# Reading a nanobody interface on a bacterial XRE family transcriptional regulator

Target, an XRE family transcriptional regulator: MGLDQVIGKNIKAFREHLNYTQQEISDYLGISQPAYVKYEKGETVVPLEAMEKLASLYNVEEYDLMEENDQLFQTSVACAYRKTGNVGDLSQISQFQKIVKNYIQMCDELEK

Starting nanobody: EVQLVESGGGLVQAGGSLRLSCVASGITLSPLAMAWYRQPPGNERDWVATIAPRGTSYADSVKGRFTVSRDNAKNTLYLQMNSLEPEDTATYYCWDYSHDIWGQGTLVTVSS

Structure prediction before any mutation:
Amino acid sequence: MGLDQVIGKNIKAFREHLNYTQQEISDYLGISQPAYVKYEKGETVVPLEAMEKLASLYNVEEYDLMEENDQLFQTSVACAYRKTGNVGDLSQISQFQKIVKNYIQMCDELEK
Amino acid sequence: EVQLVESGGGLVQAGGSLRLSCVASGITLSPLAMAWYRQPPGNERDWVATIAPRGTSYADSVKGRFTVSRDNAKNTLYLQMNSLEPEDTATYYCWDYSHDIWGQGTLVTVSS
């Protein structure tokens, strides 16, 4: 499976698990919904900027989204914001997830 | 000047081997993903192999015969092609995910 298909499968799995719509993610990325749908289908390459934003939102590294790993979202879901109420500004949620990810990474570096 | 330059293509008999090189200049090879694609004469560009931090992946048609690797010190991506078949005849391109750039291609012709 080519890289585009792997990324598309992963970003779709995360979006659905967290109960985000394709429109909500496309708004967050600043692109049209049809363009985002092509990412999920593996029809176009997800640009690095979009990949960085999705990794932050889903509380993973970019290279995690490039790996075929059915357990990926199980290991990262605890820190990701779930859609259980008012969705709010996904950019603010993404910034919070980035801060949490950086803190966890710093703790891991210090433990070593 | 930023570019990727493929080399190592040529004419080879079926069952033979070739090693392709892709040298980057003006940039460092993507730490996230590099890939090989090929375009058979008169056909669309097909994915061949991807190398990323967590591993490598291959199209079914080349599994067990092709090996992608990289040498970061030489800023070079490689494709080792063994047990070549006439169906492997194509122009081979390297692709850098982070910079979204392609090489100009190197022609591989496999004769019966």

Both the structures and the changes in binding described here come from a computational model judging predicted interfaces; nothing was measured.

## Serine 57 to lysine

Serine 57 to lysine, in the nanobody's CDR2, likely made a much looser binder than the parent, here the starting design. Positions are counted straight along each chain. In the parent, Ser57 was a small polar residue that only grazed the target's Met1. With lysine there, the model could not settle on a confident placement of the binder, so no new contacts can be read. A plausible reason is that a long, charged side chain was a poor neighbor for the greasy methionine. The parent was kept.

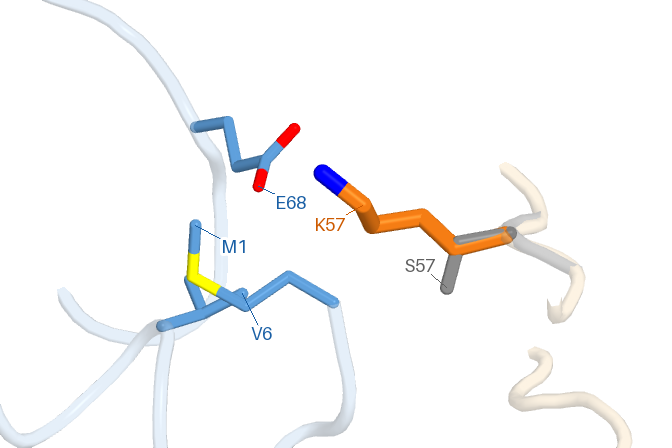
Serine 57 to lysine, with the old side chain in gray, the new one in orange and target residues Met1, Val6 and Glu68 in blue, the variant being laid onto the parent's pose. The close-ups each come from a single predicted structure, whose polar contacts are dashed; the discussion ignores those that don't recur across predictions.

## Aspartate 100 to asparagine

Aspartate 100 to asparagine, binder against the target: no predicted change from the parent. Asp100 sits in CDR3 and had no steady contact with the target. Asparagine, nearly the same size but uncharged, was modelled against the target's Val45. Elsewhere in the same loop, the binder's Tyr97 lost its packing on the target's Leu48. The gain and the loss may have roughly offset each other, and the negative charge at 100 does not appear to have been important. The parent stayed as it was.

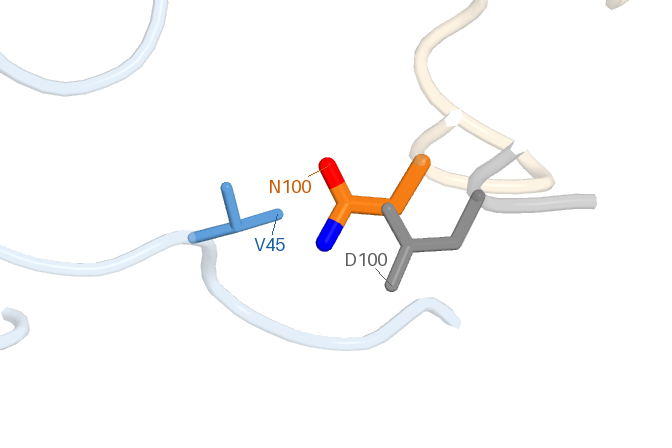
Aspartate 100 to asparagine in CDR3, shown with target residue Val45.

## Alanine 33 to leucine

The alanine 33 to leucine change seemed to hurt, and the predicted loss was large. Ala33, in CDR1, lay lightly against the target's Leu3 and Met66. Both are hydrophobic, so a bigger hydrophobic side chain might look like a natural partner for them. Yet the model found no placement of the leucine variant that it trusted. The likely problem was size rather than polarity: leucine is much bulkier than alanine, and there may have been no room for it. The parent went forward unchanged.

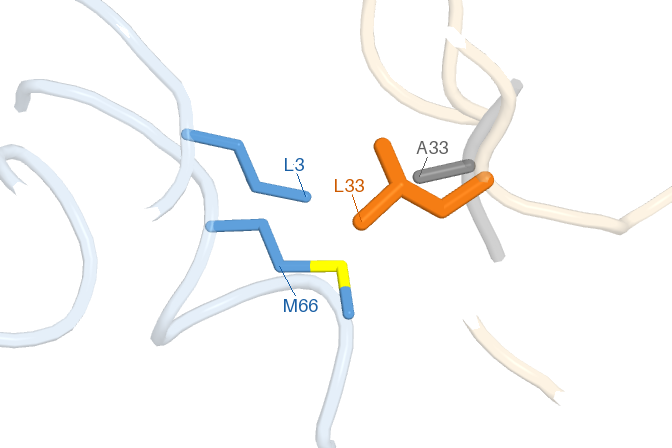
Alanine 33 to leucine near target residues Leu3 and Met66, with the variant laid onto the parent's pose.

## Methionine 34 to alanine

Methionine 34 to alanine likely made the binder a looser one than the parent. Met34 is the next residue along in CDR1, but it had no steady contact with the target, and neither did the alanine that replaced it. What changed was at a distance: the binder's Tyr97, in CDR3, no longer packed on the target's Leu3. One inference is that the large methionine helped support the binder's own loops from within, and that the much smaller alanine did this less well. A residue can matter to an interface without being part of it. The parent was retained.

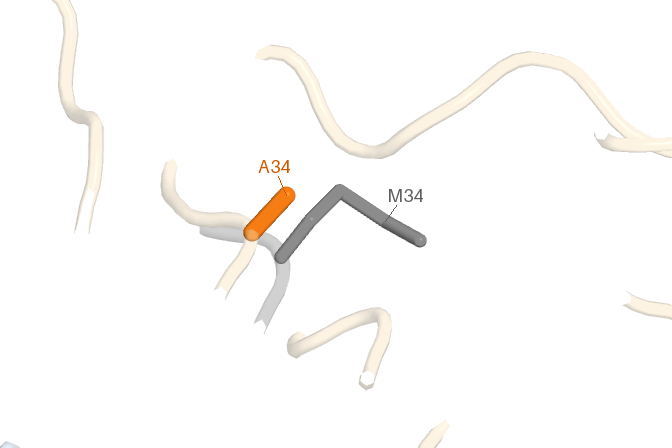
Methionine 34 to alanine in CDR1, where no target residue is close enough to be drawn.

## Leucine 32 to isoleucine

Leucine 32 to isoleucine, binder against the target: a predicted regression from the parent, and a large one. Leu32, in CDR1, packed on the target's Glu62, Tyr63 and Met66, making it a true interface residue. Isoleucine has the same atoms as leucine and is just as hydrophobic, but it branches closer to the backbone. Even so, the model lost its confident pose. Since size and polarity barely differ, the shape of the side chain is the likeliest cause. The parent was not replaced.

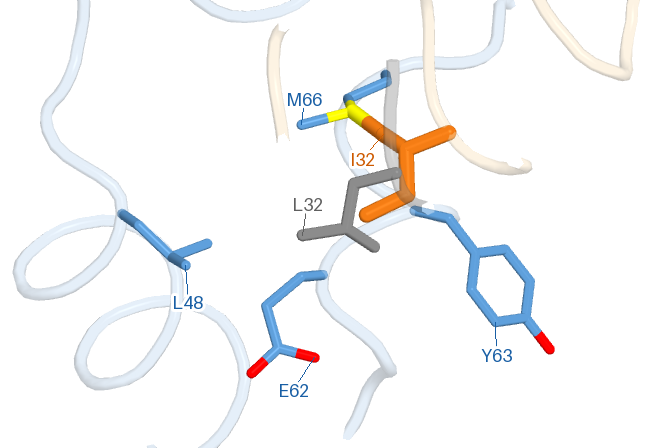
Leucine 32 to isoleucine, shown with target residues Leu48, Glu62, Tyr63 and Met66.

## Leucine 32 to glutamine

The leucine 32 to glutamine change also seemed to hurt, again by a wide predicted margin. The position and the parent were the same as in the round before, so Leu32 was once more resting on the target's Glu62, Tyr63 and Met66. Glutamine is similar in length but polar. No reliable pose emerged, so any contacts it might have made with Glu62 remain unknown. A polar group probably paid a price for sitting beside Met66 and the ring of Tyr63. The parent carried on.

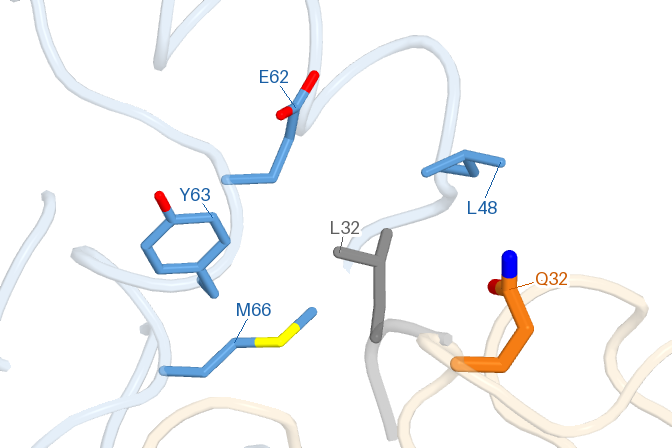
Leucine 32 to glutamine beside target residues Leu48, Glu62, Tyr63 and Met66, with the variant laid onto the parent's pose.

## Tyrosine 97 to phenylalanine

Tyrosine 97 to phenylalanine likely made a far looser binder than the parent. Tyr97, in CDR3, packed on the target's Leu3, Val45, Leu48 and Met66, and its side chain also hydrogen-bonded to the backbone of Val46. Phenylalanine keeps the aromatic ring but lacks the hydroxyl group, so it cannot make that hydrogen bond. The model no longer produced a confident pose. The comparison is a clean one, because the two side chains differ by only that hydroxyl, and it suggests that the ring alone was not enough. The parent remained in place.

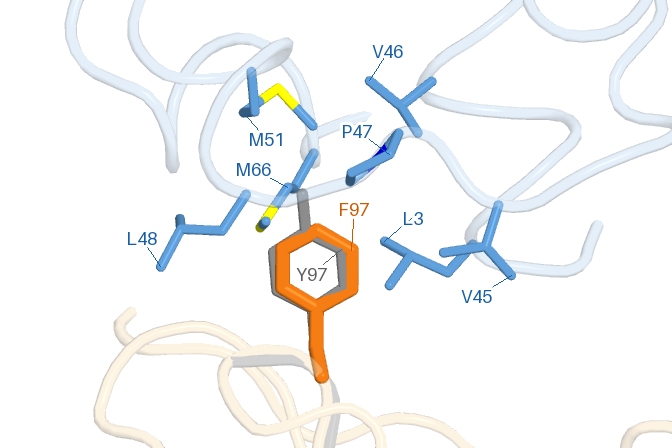
Tyrosine 97 to phenylalanine with target residues Leu3, Val45, Val46, Pro47, Leu48, Met51 and Met66, the variant laid onto the parent's pose.

## Tyrosine 97 to tryptophan

Tyrosine 97 to tryptophan, binder against the target: a large predicted regression from the parent. The starting contacts were those of the previous round, hydrophobic packing plus the hydrogen bond to the backbone of the target's Val46. Tryptophan is aromatic too, and it can form hydrogen bonds, but it is bulkier than tyrosine. The model again failed to place the binder with confidence. The extra bulk was probably hard to fit among the target side chains that Tyr97 already touched. The parent held.

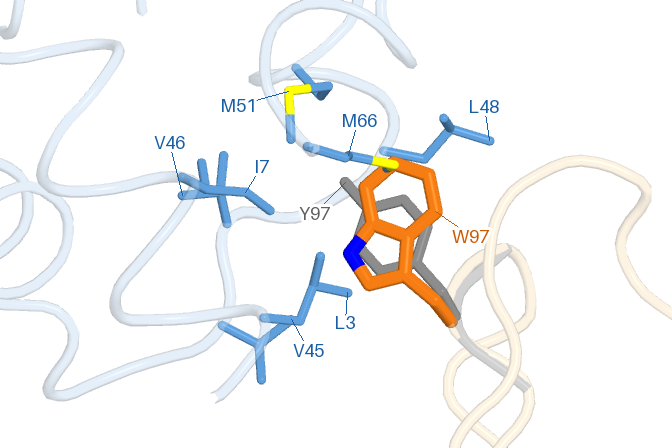
Tyrosine 97 to tryptophan with target residues Leu3, Ile7, Val45, Val46, Leu48, Met51 and Met66, the variant laid onto the parent's pose.

## Alanine 52 to arginine

The alanine 52 to arginine change seemed to help, giving a plain predicted improvement. Ala52, in CDR2, had no steady contact with the target. Arginine reached it in several ways: it packed on Met66 and Glu67, formed a salt bridge with Glu67, and hydrogen-bonded to the backbone of Met66. There was a cost, since the binder's Arg54 gave up its own salt bridge with Glu67. The likely reason for the net gain is that a long, positive side chain suits an acidic patch of the target. This variant became the new parent, so the next round started with Arg52 in place.

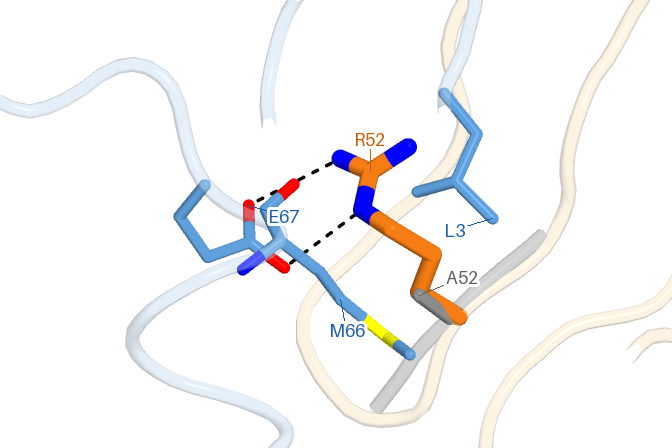
Alanine 52 to arginine in CDR2, shown with target residues Leu3, Met66 and Glu67.

## Tyrosine 97 to arginine

Tyrosine 97 to arginine likely made the binder much looser than the new parent. Tyr97 still packed on the target's Leu3, Val45, Leu48 and Met66 and hydrogen-bonded to the backbone of Val46. Arginine can form hydrogen bonds, but it brings a positive charge and no aromatic ring. The model offered no pose it was sure of. The charge was probably unwelcome against contacts this hydrophobic, in contrast with position 52, where arginine met an acid. The parent with Arg52 was kept.

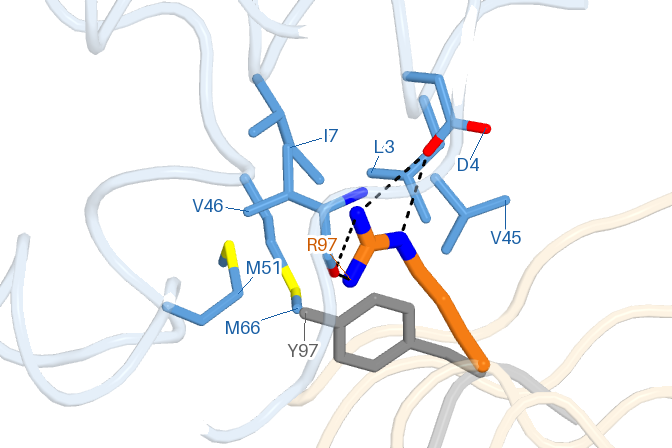
Tyrosine 97 to arginine with target residues Leu3, Asp4, Ile7, Val45, Val46, Met51 and Met66.

## Alanine 33 to threonine

Alanine 33 to threonine, binder against the target: a large predicted regression from the parent. Ala33 was still touching the target's Leu3 and Met66 only lightly. Threonine is smaller than leucine, tried earlier here, but it is larger than alanine and carries a polar hydroxyl. Once more the model had no confident placement. Leucine and threonine differ in polarity but share added bulk, so tightness of space is the explanation that fits both. The parent was unchanged.

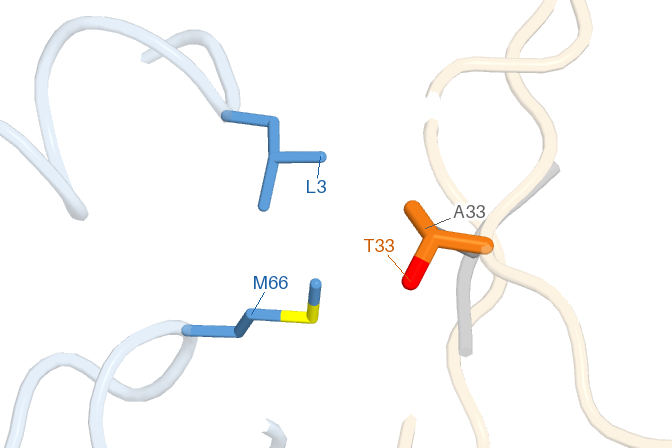
Alanine 33 to threonine near target residues Leu3 and Met66, with the variant laid onto the parent's pose.

## Arginine 52 to histidine

The arginine 52 to histidine change seemed to hurt, making the predicted binding plainly weaker than the parent's. Histidine still packed on the target's Met66 and Glu67, but the salt bridge with Glu67 and the hydrogen bond to the backbone of Met66 were both gone. The binder's Ala33 now packed on Met66, which evidently did not make up for them. Histidine is shorter than arginine and mostly uncharged at neutral pH, so it was probably a poorer partner for the acid. Arg52 stayed in the parent.

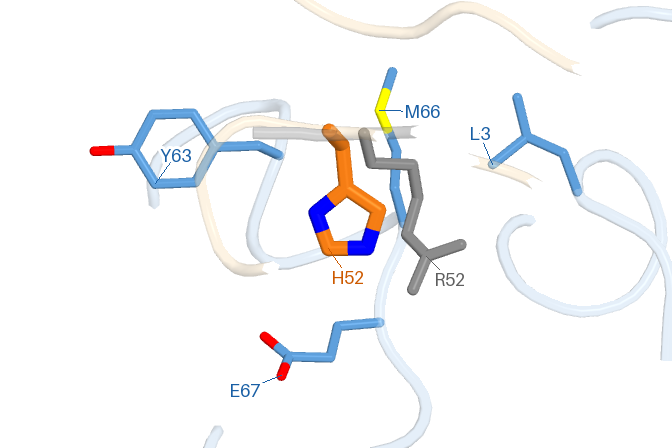
Arginine 52 to histidine, shown with target residues Leu3, Tyr63, Met66 and Glu67.

## Histidine 99 to glycine

Histidine 99 to glycine likely made a looser binder than the parent. His99 lies in CDR3 and had no steady contact with the target; nor did glycine. The only contact that shifted was the binder's Ala33 coming to pack on the target's Met66, a gain that gives no hint of why the prediction worsened. The contacts therefore do not explain the result. Glycine has no side chain and gives a backbone more freedom, so a less settled CDR3 is one possibility. The parent was carried forward.

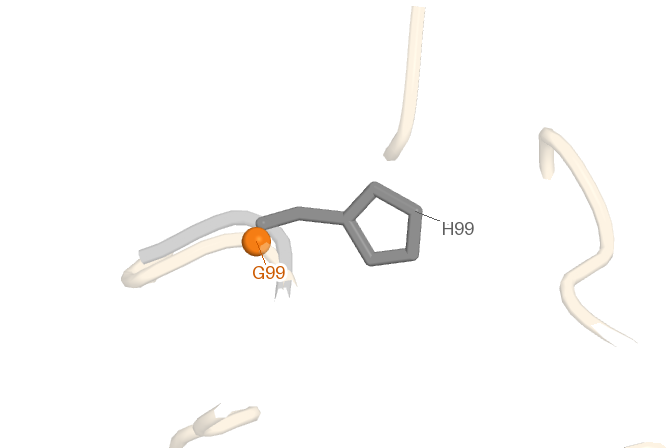
Histidine 99 to glycine in CDR3, where no target residue is close enough to be drawn.

## Tryptophan 95 to tyrosine

Tryptophan 95 to tyrosine, binder against the target: a large predicted regression from the parent. Trp95, in CDR3, packed on the target's Leu3 and Val45. Tyrosine is also aromatic, but it is smaller and more polar. The model lost its confident pose. Tyrosine probably covered the two hydrophobic residues less fully than tryptophan's broad ring system did. Position 97, by contrast, accepted tyrosine and not tryptophan, so "aromatic" is too loose a description of either site. The parent kept its tryptophan.

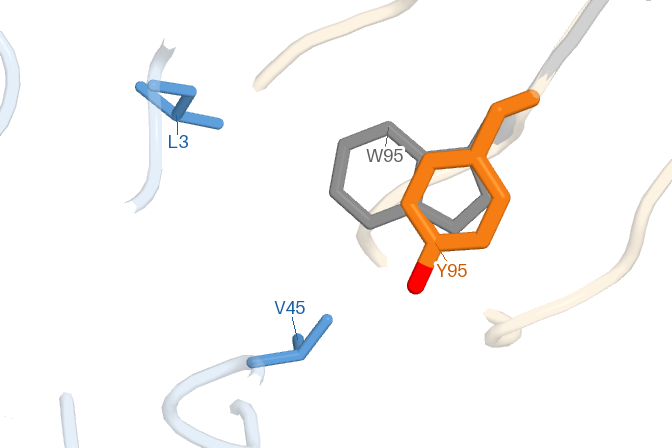
Tryptophan 95 to tyrosine with target residues Leu3 and Val45, the variant laid onto the parent's pose.

## Histidine 99 to asparagine

The histidine 99 to asparagine change seemed to do nothing of note to the predicted binding. Like His99, Asn99 had no steady contact with the target. The neighboring Asp100 of the binder gained packing on the target's Val45, with no visible benefit overall. Set beside the glycine round, this suggests that position 99 does not need histidine specifically, though it may need some side chain. The parent was left as it was.

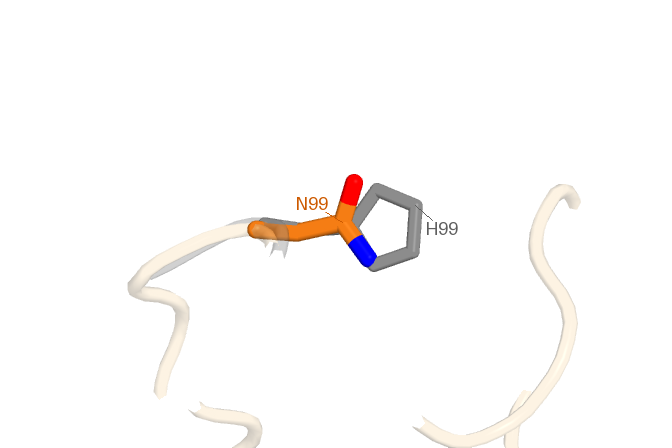
Histidine 99 to asparagine in CDR3, where no target residue is close enough to be drawn.

## Proline 53 to valine

Proline 53 to valine likely made a tighter binder than the parent, by a plain margin. Pro53, in CDR2, packed on the target's Tyr63 in the starting design, but only brushed it in the parent carrying Arg52. Valine packed on Tyr63 properly. In exchange, the binder's Tyr97 lost its packing on the target's Leu48. Valine's hydrophobic side chain was probably a good match for the tyrosine ring, and the gain appears to have outweighed the loss. This variant became the new parent.

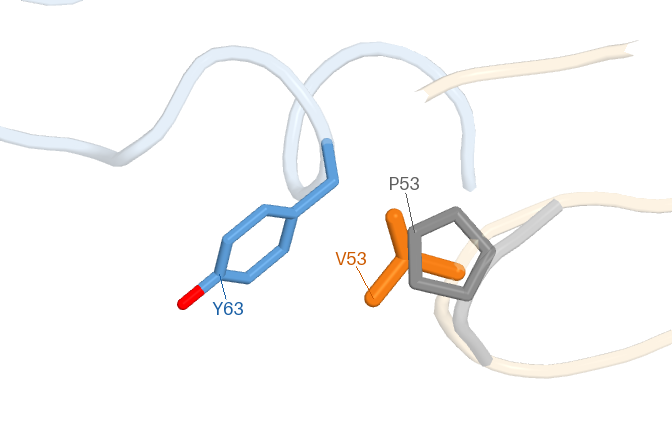
Proline 53 to valine in CDR2, shown with target residue Tyr63.

## The design that came out ahead

The best design overall was this last one, which differs from the start by arginine at 52 and valine at 53. Its predicted binding was far better than the starting design's, although the model was only moderately confident in the interface.

Final nanobody: EVQLVESGGGLVQAGGSLRLSCVASGITLSPLAMAWYRQPPGNERDWVATIRVRGTSYADSVKGRFTVSRDNAKNTLYLQMNSLEPEDTATYYCWDYSHDIWGQGTLVTVSS

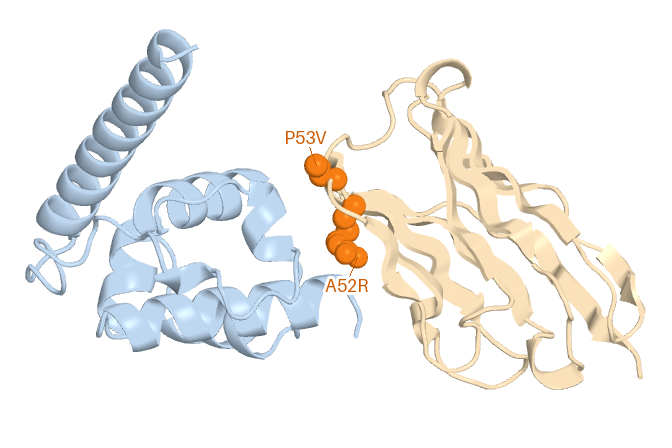
The whole final complex, with the target in pale blue, the binder in pale orange and the side chains that differ from the start as orange spheres.

## What this target wants from a binder

The predictions favor a binder that treats this surface as two neighborhoods. The first is hydrophobic, built around the target's Leu3, Val45 and Met66, and CDR3 serves it. Position 95 favors tryptophan over the smaller tyrosine. Position 97 favors tyrosine, which combines a ring of suitable size with a hydrogen bond to the backbone of Val46; phenylalanine, tryptophan and arginine each fared far worse.

The second neighborhood is acidic, with Asp64 and Glu67 close to Tyr63 and Met66, and CDR2 serves it. Position 52 favors arginine, with its length and charge, over both alanine and histidine. Position 53 favors valine over proline against Tyr63. Arg54, which kept a modelled salt bridge with Asp64, fits the same picture, while Trp47 packed on Met1 and Gly2 to one side; neither was varied, so their importance is untested.

CDR1 adds contacts with both. Position 32 favors leucine, and neither a change of shape nor a change of polarity was tolerated. Position 33 favors alanine, with added bulk the thing to avoid. Away from direct contact, methionine at 34 was favored over alanine, glycine at 99 is best avoided, and asparagine was neutral at both 99 and 100. Lysine at 57, near Met1, is another change to avoid. Positive charge is no general remedy on this target: it was predicted to help at 52, where it paired with Glu67, but not at 57 or 97.